Student: What surface of the target does this nanobody cover?

Tutor: A mostly helical face of a KH domain-containing protein from Cyanophyceae, with hydrophobic side chains bordered by polar and charged ones. All structures and binding outcomes here are computed estimates, and none has been measured.

Student: Here are the sequences, each numbered sequentially rather than by an antibody scheme.

Target: MPDYATLTRLLIEPLVEDPASLHIDLEATCGGGRIWVRVSFDNQDKGRVFGRGGRTLTAIRQILISSALMVGQRLNVEVHNPMARPDHPSRRGDWA

Starting nanobody: EVQLVESGGGLVQAGGSLRLSCVASGIKRDIKVMAWYRQPPGNERDWVATIVSSYLIYADSVKGRFTVSRDNAKNTLYLQMNSLEPEDTATYYCWDLVNEIWGQGTLVTVSS

Computed backbone of the complex, before any changes:
């Protein structure tokens, strides 16, 4: 099986200023059939990780999703803004 | 400034093979994440394959027929395309994730 944590780090770490700010968490649900990749990084790097029009993050999602499909898994990438809000309305899709 | 130049495209019969190259120049940092995309005539760009470190990830439509590889000494990304089908006709682009740059593209035409 792909090591999704390692793969996610390889894709995103070059885009962040401080590698120590990049946190990756994995959760498997549906008996292991679905993988959740949760990513957070310093808010200053949002522009670089997302890229123009969100194109870079879209490419990263596609790569991870295709990697999971190769072994019969479904994968979702969830990007957290650790300091998103003065309130709560941005929980879903706060970053995308 | 980093530039990517694709080459190796051309006309080939169905069932044939081509090898595309993407040469990166002006490198200020190691290029870690490279991908191939293709744009069929009149359509949007579709992802083909990605190489990152030792990971090789392919779109379902090309798995088993295409192989991506890299020669770091030459800063060159390769796409070996075997068992080509007319549906593989497209302009092929390489893409550098970190620098957000595309090459100019190389046209592949597969005739039946």
């Amino acid at each position: 099986m792909p090591d999704y944590a390692t793969l996610t780090r390889l894709l995103i770490e070059p885009l962040v200023e401080d590698p120590a700010s990049l946190h990756i968490d994995l959760e498997a649900t549906c008996g292991g059939g679905r993988i959740w990749v949760r990513v957070s990084f310093d808010n200053q790097d949002k522009g670089r990780v997302f890229g123009r029009g969100g194109r870079t993050l879209t490419a990263i999602r596609q790569i991870l999703i295709s990697s999971a499909l190769m072994v019969g898994q479904r994968l979702n990438v969830e990007v957290h803004n650790p300091m998103a809000r003065p309130d709560h309305p941005s929980r879903r899709g706060d970053w995308a | 400034e980093v530039q990517l130049v694709e080459s190796g495209g051309g006309l080939v019969q169905a069932g044939g093979s081509l090898r595309l190259s993407c040469v990166a120049s002006g490198i200020k940092r190691d290029i870690k994440v490279m991908a191939w995309y293709r744009q069929p005539p009149g359509n949007e760009r579709d992802w083909v394959a990605t190489i990152v470190s030792s990971y090789l990830i392919y779109a379902d439509s090309v798995k088993g027929r295409f192989t991506v590889s890299r020669d770091n000494a030459k800063n060159t990304l390769y796409l070996q395309m075997n068992s080509l089908e007319p549906e593989d006709t497209a302009t092929y682009y390489c893409w550098d994730l970190v620098n957000e740059i595309w090459g100019q593209g190389t046209l592949v035409t597969v005739s039946s």

Each step edits the best binder so far, the template. In L97I+E100L, both in CDR3, L97 starts against target L15, T56 and I60. E100 touches target G51, forms a salt bridge with R52, and hydrogen-bonds to T56 and the R52 backbone. Is the variant predicted to outperform the template?

Tutor: No, it underperforms badly, with no reliable pose. Leucine cannot make glutamate's polar bonds, which may matter, but either edit could be responsible.

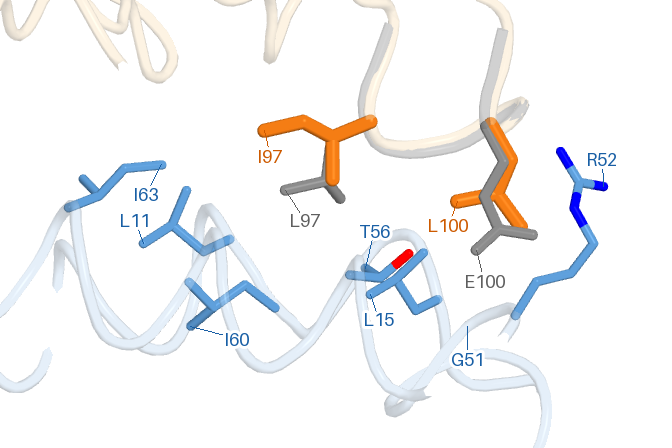
L97I+E100L laid onto the template's pose near target L15, R52, T56 and I60, with old side chains gray, new ones orange and target residues blue. Here and below, any dashes link polar atoms that lie close in one sampled model; the discussion ignores those that don't recur across predictions.

Student: E100S alone replaces that same glutamate. Is predicted binding up, down or flat?

Tutor: Far down, again without a dependable pose. Serine is polar but short and neutral, so the charge or reach toward target R52 probably matters.

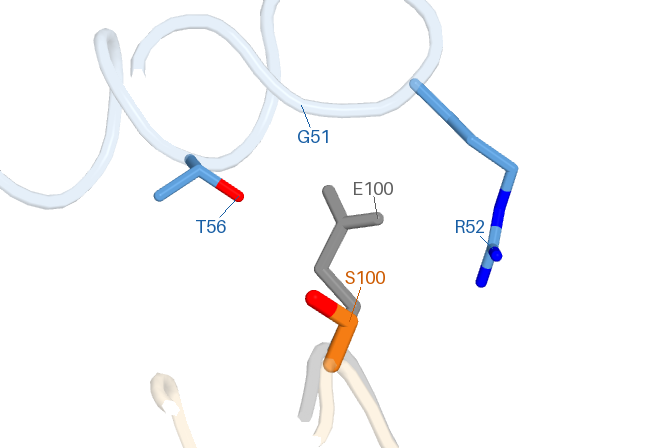
E100S laid onto the template's pose beside target G51, R52 and T56.

Student: Y55 in CDR2 lies on target T6, L7 and L10, and V98 in CDR3 on L15. Does Y55H+V98I leave predicted binding intact?

Tutor: No, it severely impairs it, and the binder cannot be placed with confidence. Histidine may be too polar for those leucines, or isoleucine too bulky beside L15.

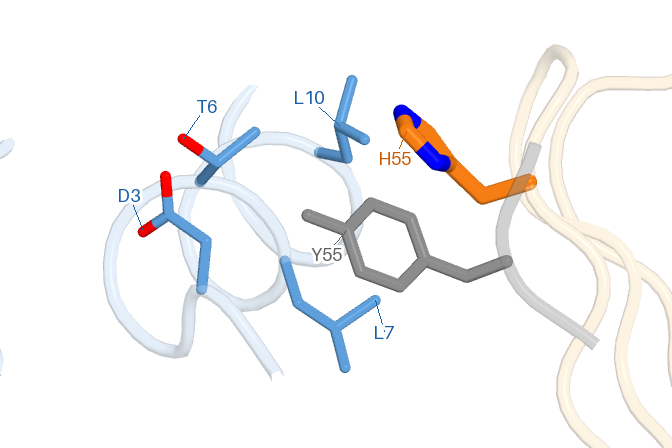
Y55H with target D3, T6, L7 and L10.

Student: I57 in CDR2 touches target L7 and S67, and E100 still pairs with R52. How does I57V+E100D affect predicted affinity?

Tutor: It increases, and this becomes the template. V57 sits against target I63 and S66, while D100 forms salt bridges with both R52 and R55. A shorter acid plausibly suits these arginines, though valine may contribute too.

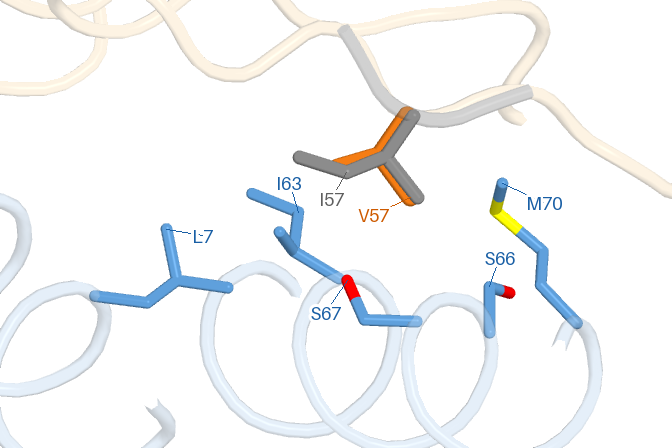
I57V with target L7, I63, S66 and S67.

Student: S53 in CDR2 touches target L10, and Y55 covers T6, L7 and L10. Should S53K+Y55F outperform the template?

Tutor: Yes, it does in the prediction, so both edits are kept. Each new residue has the same partners as before, while binder V57 gains target S67 and binder V52 loses L11. Dropping the hydroxyl may suit the leucines, and lysine's long carbon stem may cover L10 better, but the contacts do not settle it.

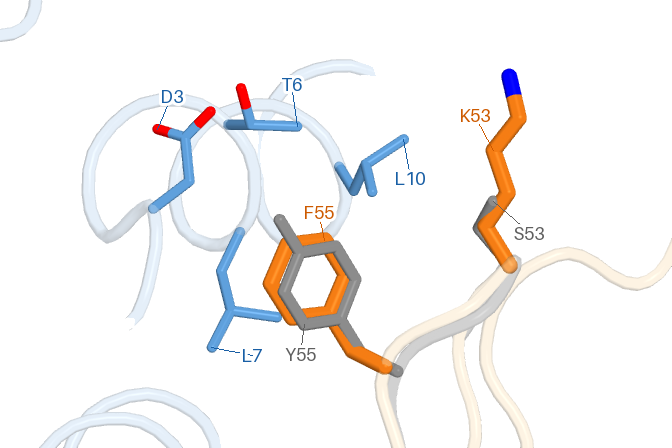
S53K+Y55F with target D3, T6, L7 and L10.

Student: In CDR3, W95 rests on target A59, and L97 now touches just T56. Up, down or flat after W95Y+L97W?

Tutor: Predicted binding is sharply down, with no trustworthy pose. Tyrosine may cover A59 less well, or tryptophan may crowd the space beside T56.

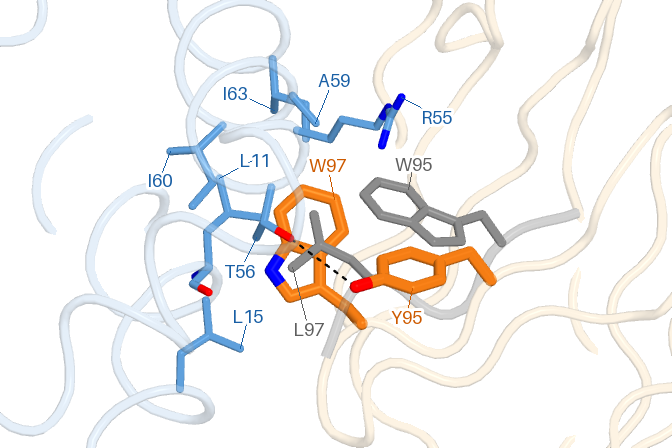
W95Y+L97W with target L11, R55, T56, A59 and I60.

Student: L97M changes only that leucine on target T56. Is binding expected to stay intact?

Tutor: Yes, and it improves, giving a new template. M97 reaches target L11 and I60 as well as T56. Elsewhere, the binder's framework K63 meets target M70, and V57 loses S67. A flexible, unbranched chain probably fits between the helices better than leucine does.

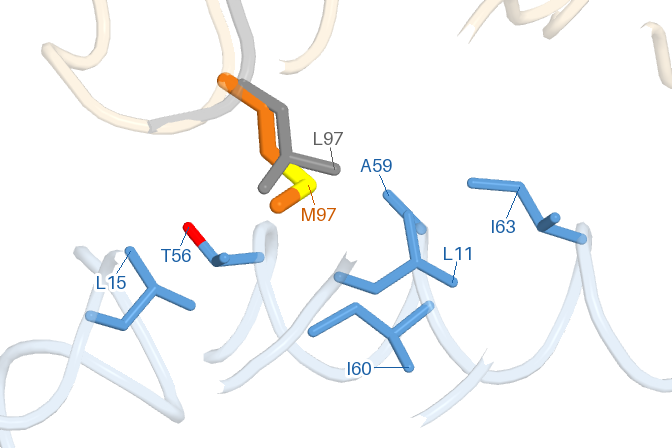
L97M with target L11, L15, T56 and I60.

Student: F55 covers target T6, L7 and L10, and V57 touches I63 and S66. What does F55Y+V57L do to predicted affinity?

Tutor: It decreases greatly. Y55 keeps the same partners, but L57 leaves I63 and S66 for L7. Tyrosine served in earlier templates, so I suspect the leucine more, though the restored hydroxyl could also cost something.

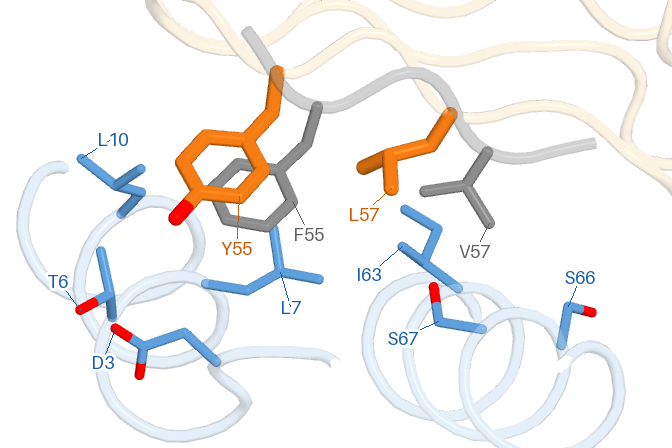
F55Y+V57L with target T6, L7, L10, I63 and S66.

Student: V57 is on target I63 and S66, and V98 lies against P14 and L15. Is V57M+V98I predicted to beat the template?

Tutor: No, it falls far short and yields no credible pose. Both edits enlarge a valine, so crowding at either site is possible.

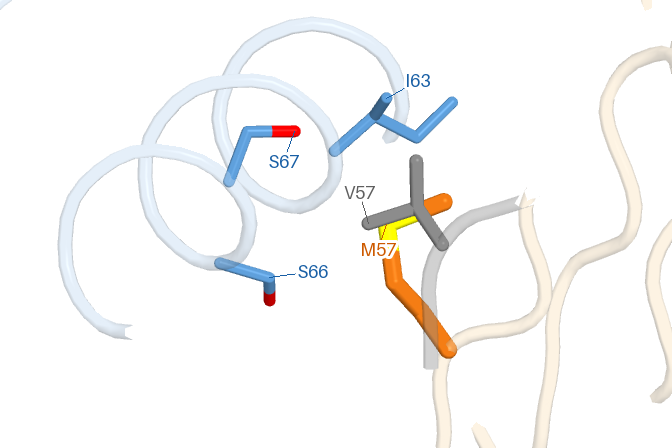
V57M with target I63, S66 and S67.

Student: Take V98M alone, at the valine on target P14 and L15. Which way does predicted binding go?

Tutor: Steeply down. M98 touches the same residues, so the contacts do not explain it. Together with the V98I variants, this suggests that compact valine fits best.

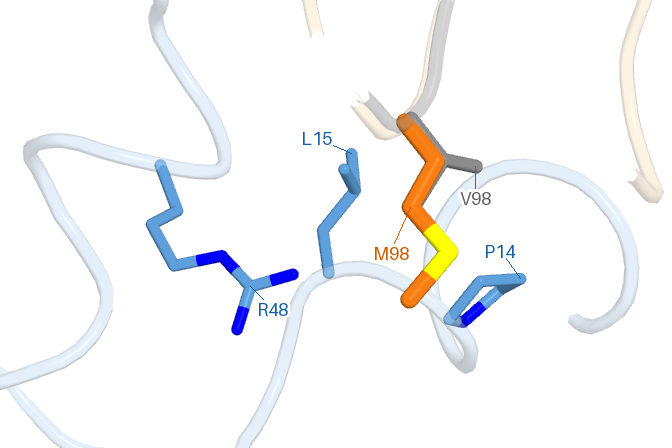
V98M with target P14, L15 and R48.

Student: V33 in CDR1 touches target L11, and F55 lies across T6, L7 and L10. Does predicted binding survive V33T+F55I intact?

Tutor: No, it is impaired, though less severely than in the other setbacks so far. T33 only grazes L11, and I55 retains just L7. Both edits thin the hydrophobic contact, which probably explains the loss.

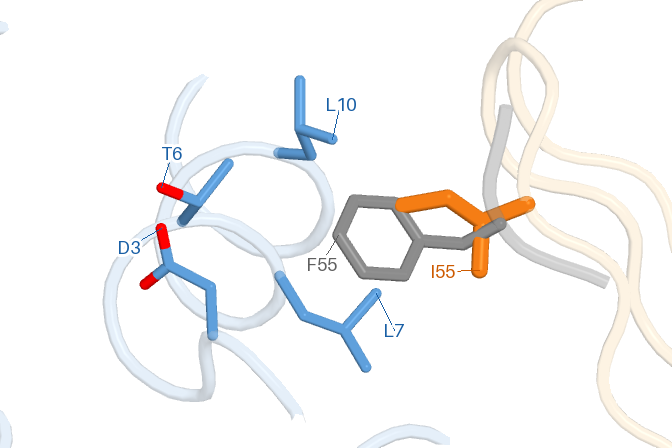
F55I with target D3, T6, L7 and L10.

Student: Y58 in CDR2 hydrogen-bonds through its backbone to target S66, and D100's salt bridge is now with R55 alone. How do you rate Y58N+D100S for affinity?

Tutor: The model gives a large decrease. N58 hardly reaches S66, S100 has no stable partner, and binder K63 loses target M70. Losing the acid echoes E100S, but tyrosine may also help hold its backbone in place.

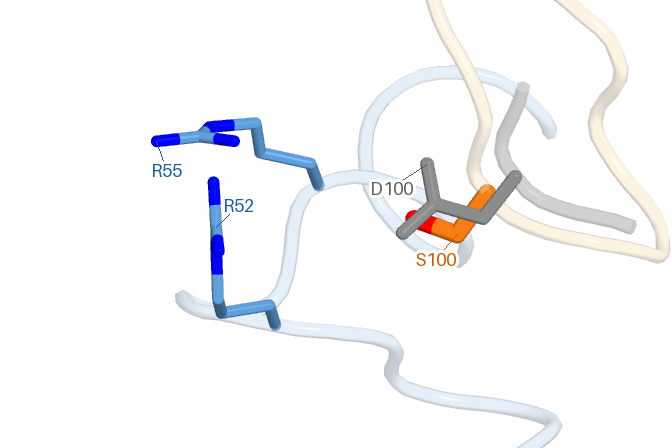
D100S with target R52 and R55.

Student: K53 touches target L10, and D100 pairs with R55. Would K53L+D100Y outperform the template?

Tutor: No, it is predicted to do far worse, and its placement is uncertain. Tyrosine cannot form the salt bridge, a likely cause, although K53L is not tested separately.

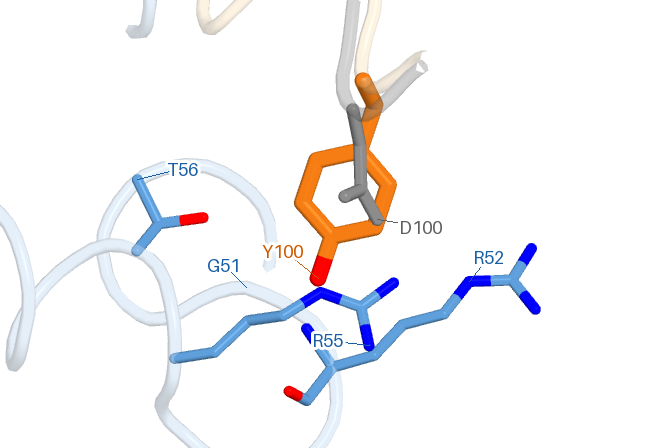
D100Y laid onto the template's pose near target R52, R55 and T56.

Student: Binder V52 in CDR2 sits on target L10, and V57 on I63 and S66. Is binding up, down or flat with V52W+V57Y?

Tutor: Heavily down in the prediction, with no convincing pose. Large rings probably cannot fit where small valines lie close to the helices, though either alone might cause this.

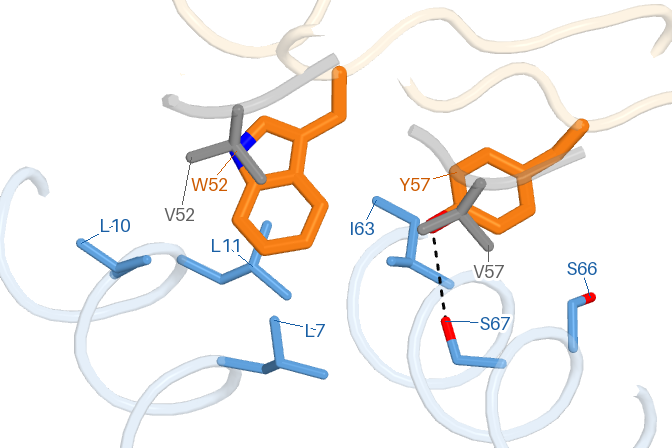
V52W+V57Y with target L7, L10, L11, I63 and S66.

Student: V57 has those same partners, and W95 now lies on target R55 and A59. Does V57W+W95S preserve predicted binding?

Tutor: No, it impairs it greatly, and the binder shifts. W57 spreads over target L7, L10, L11 and I63, while S95 makes no lasting contact. Binder V33 moves from target L11 to P14, and binder Y37 meets target R55 and hydrogen-bonds to its backbone. The binder's W47 loses target S66, and its F55 loses T6. The new contacts apparently cannot make up for the lost ones.

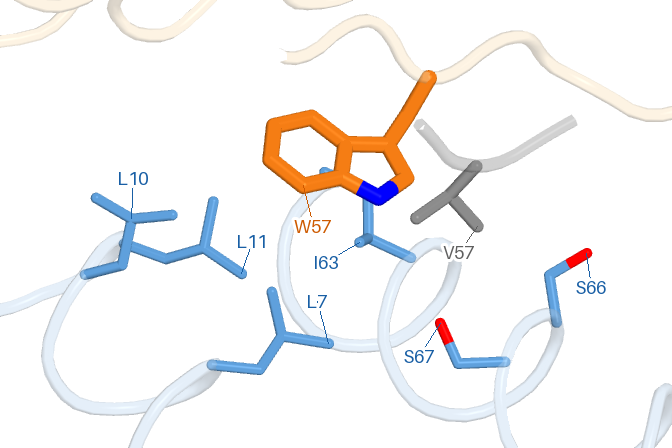
V57W with target L7, L10, L11, I63 and S66.

Student: Y58 bonds to target S66 through its backbone, and D100 pairs with R55. What is the expected effect of Y58L+D100Y on affinity?

Tutor: A large decrease, with no well-defined pose. This again fits a need for the acid, but leaves the role of Y58L unresolved.

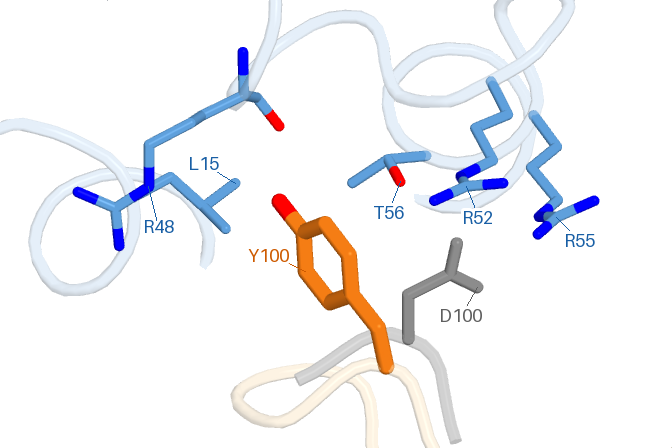
D100Y laid onto the template's pose near target R52, R55 and T56.

Student: W95M alone replaces the ring on target R55 and A59. Does it outperform the template?

Tutor: No, predicted binding is far weaker, and no pose is reliable. Hydrophobicity alone seems insufficient. Tryptophan's broad face probably covers small A59 and the arginine's stem in a way methionine cannot.

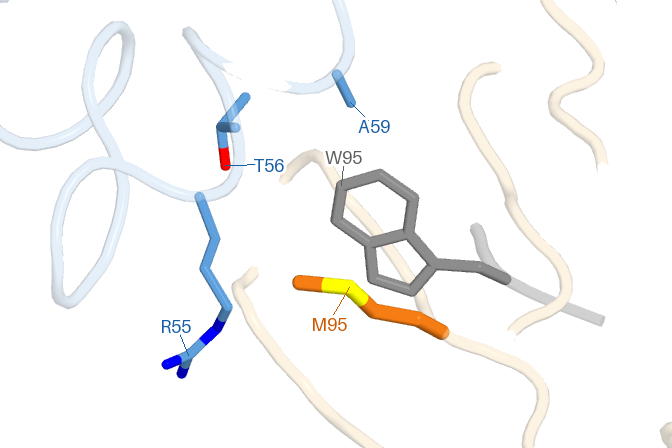
W95M with target R55, T56 and A59.

Student: K53 touches target L10, and V57 touches I63 and S66. Up, down or flat after K53G+V57I?

Tutor: Flat in the prediction, so the template stays. G53 scarcely meets L10, while I57 keeps valine's partners. Unless the effects cancel, lysine is dispensable and isoleucine, branched near the backbone like valine, is acceptable.

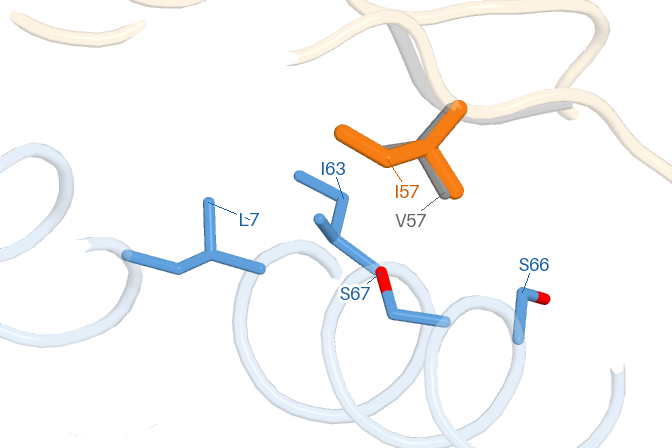
V57I with target L7, I63, S66 and S67.

Student: Which design is best overall?

Tutor: The one carrying S53K+Y55F+I57V+L97M+E100D. It has a confidently modelled interface and is predicted to bind far better than the start.

Final nanobody: EVQLVESGGGLVQAGGSLRLSCVASGIKRDIKVMAWYRQPPGNERDWVATIVKSFLVYADSVKGRFTVSRDNAKNTLYLQMNSLEPEDTATYYCWDMVNDIWGQGTLVTVSS

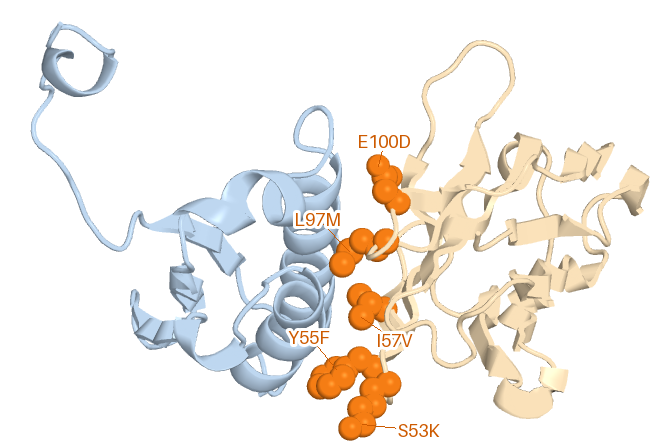
The whole final complex, with the target pale blue, the binder pale orange and side chains that differ from the start as orange spheres.

Student: So what does this target want from a binder?

Tutor: The predictions favor hydrophobic cover for the helices and an acid at their edge. In CDR3, that means tryptophan at 95 over target R55 and A59, methionine at 97 reaching L11, T56 and I60, valine at 98 on P14 and L15, and aspartate at 100 by R55. Single edits support the choices at 95, 97 and 98, and an acid at 100.

In CDR2, where the evidence comes from paired edits, they favor phenylalanine at 55 on target T6, L7 and L10, and valine or isoleucine at 57 on I63 and S66. Position 53 looks tolerant. The binder's V33, V52 and Y58 seem worth keeping, while its W47 and T50, both on target I63, are untested.

The predictions argue against removing the acid at 100, shrinking the ring at 95, enlarging 98, or putting bulky rings at 52, 57 or 97.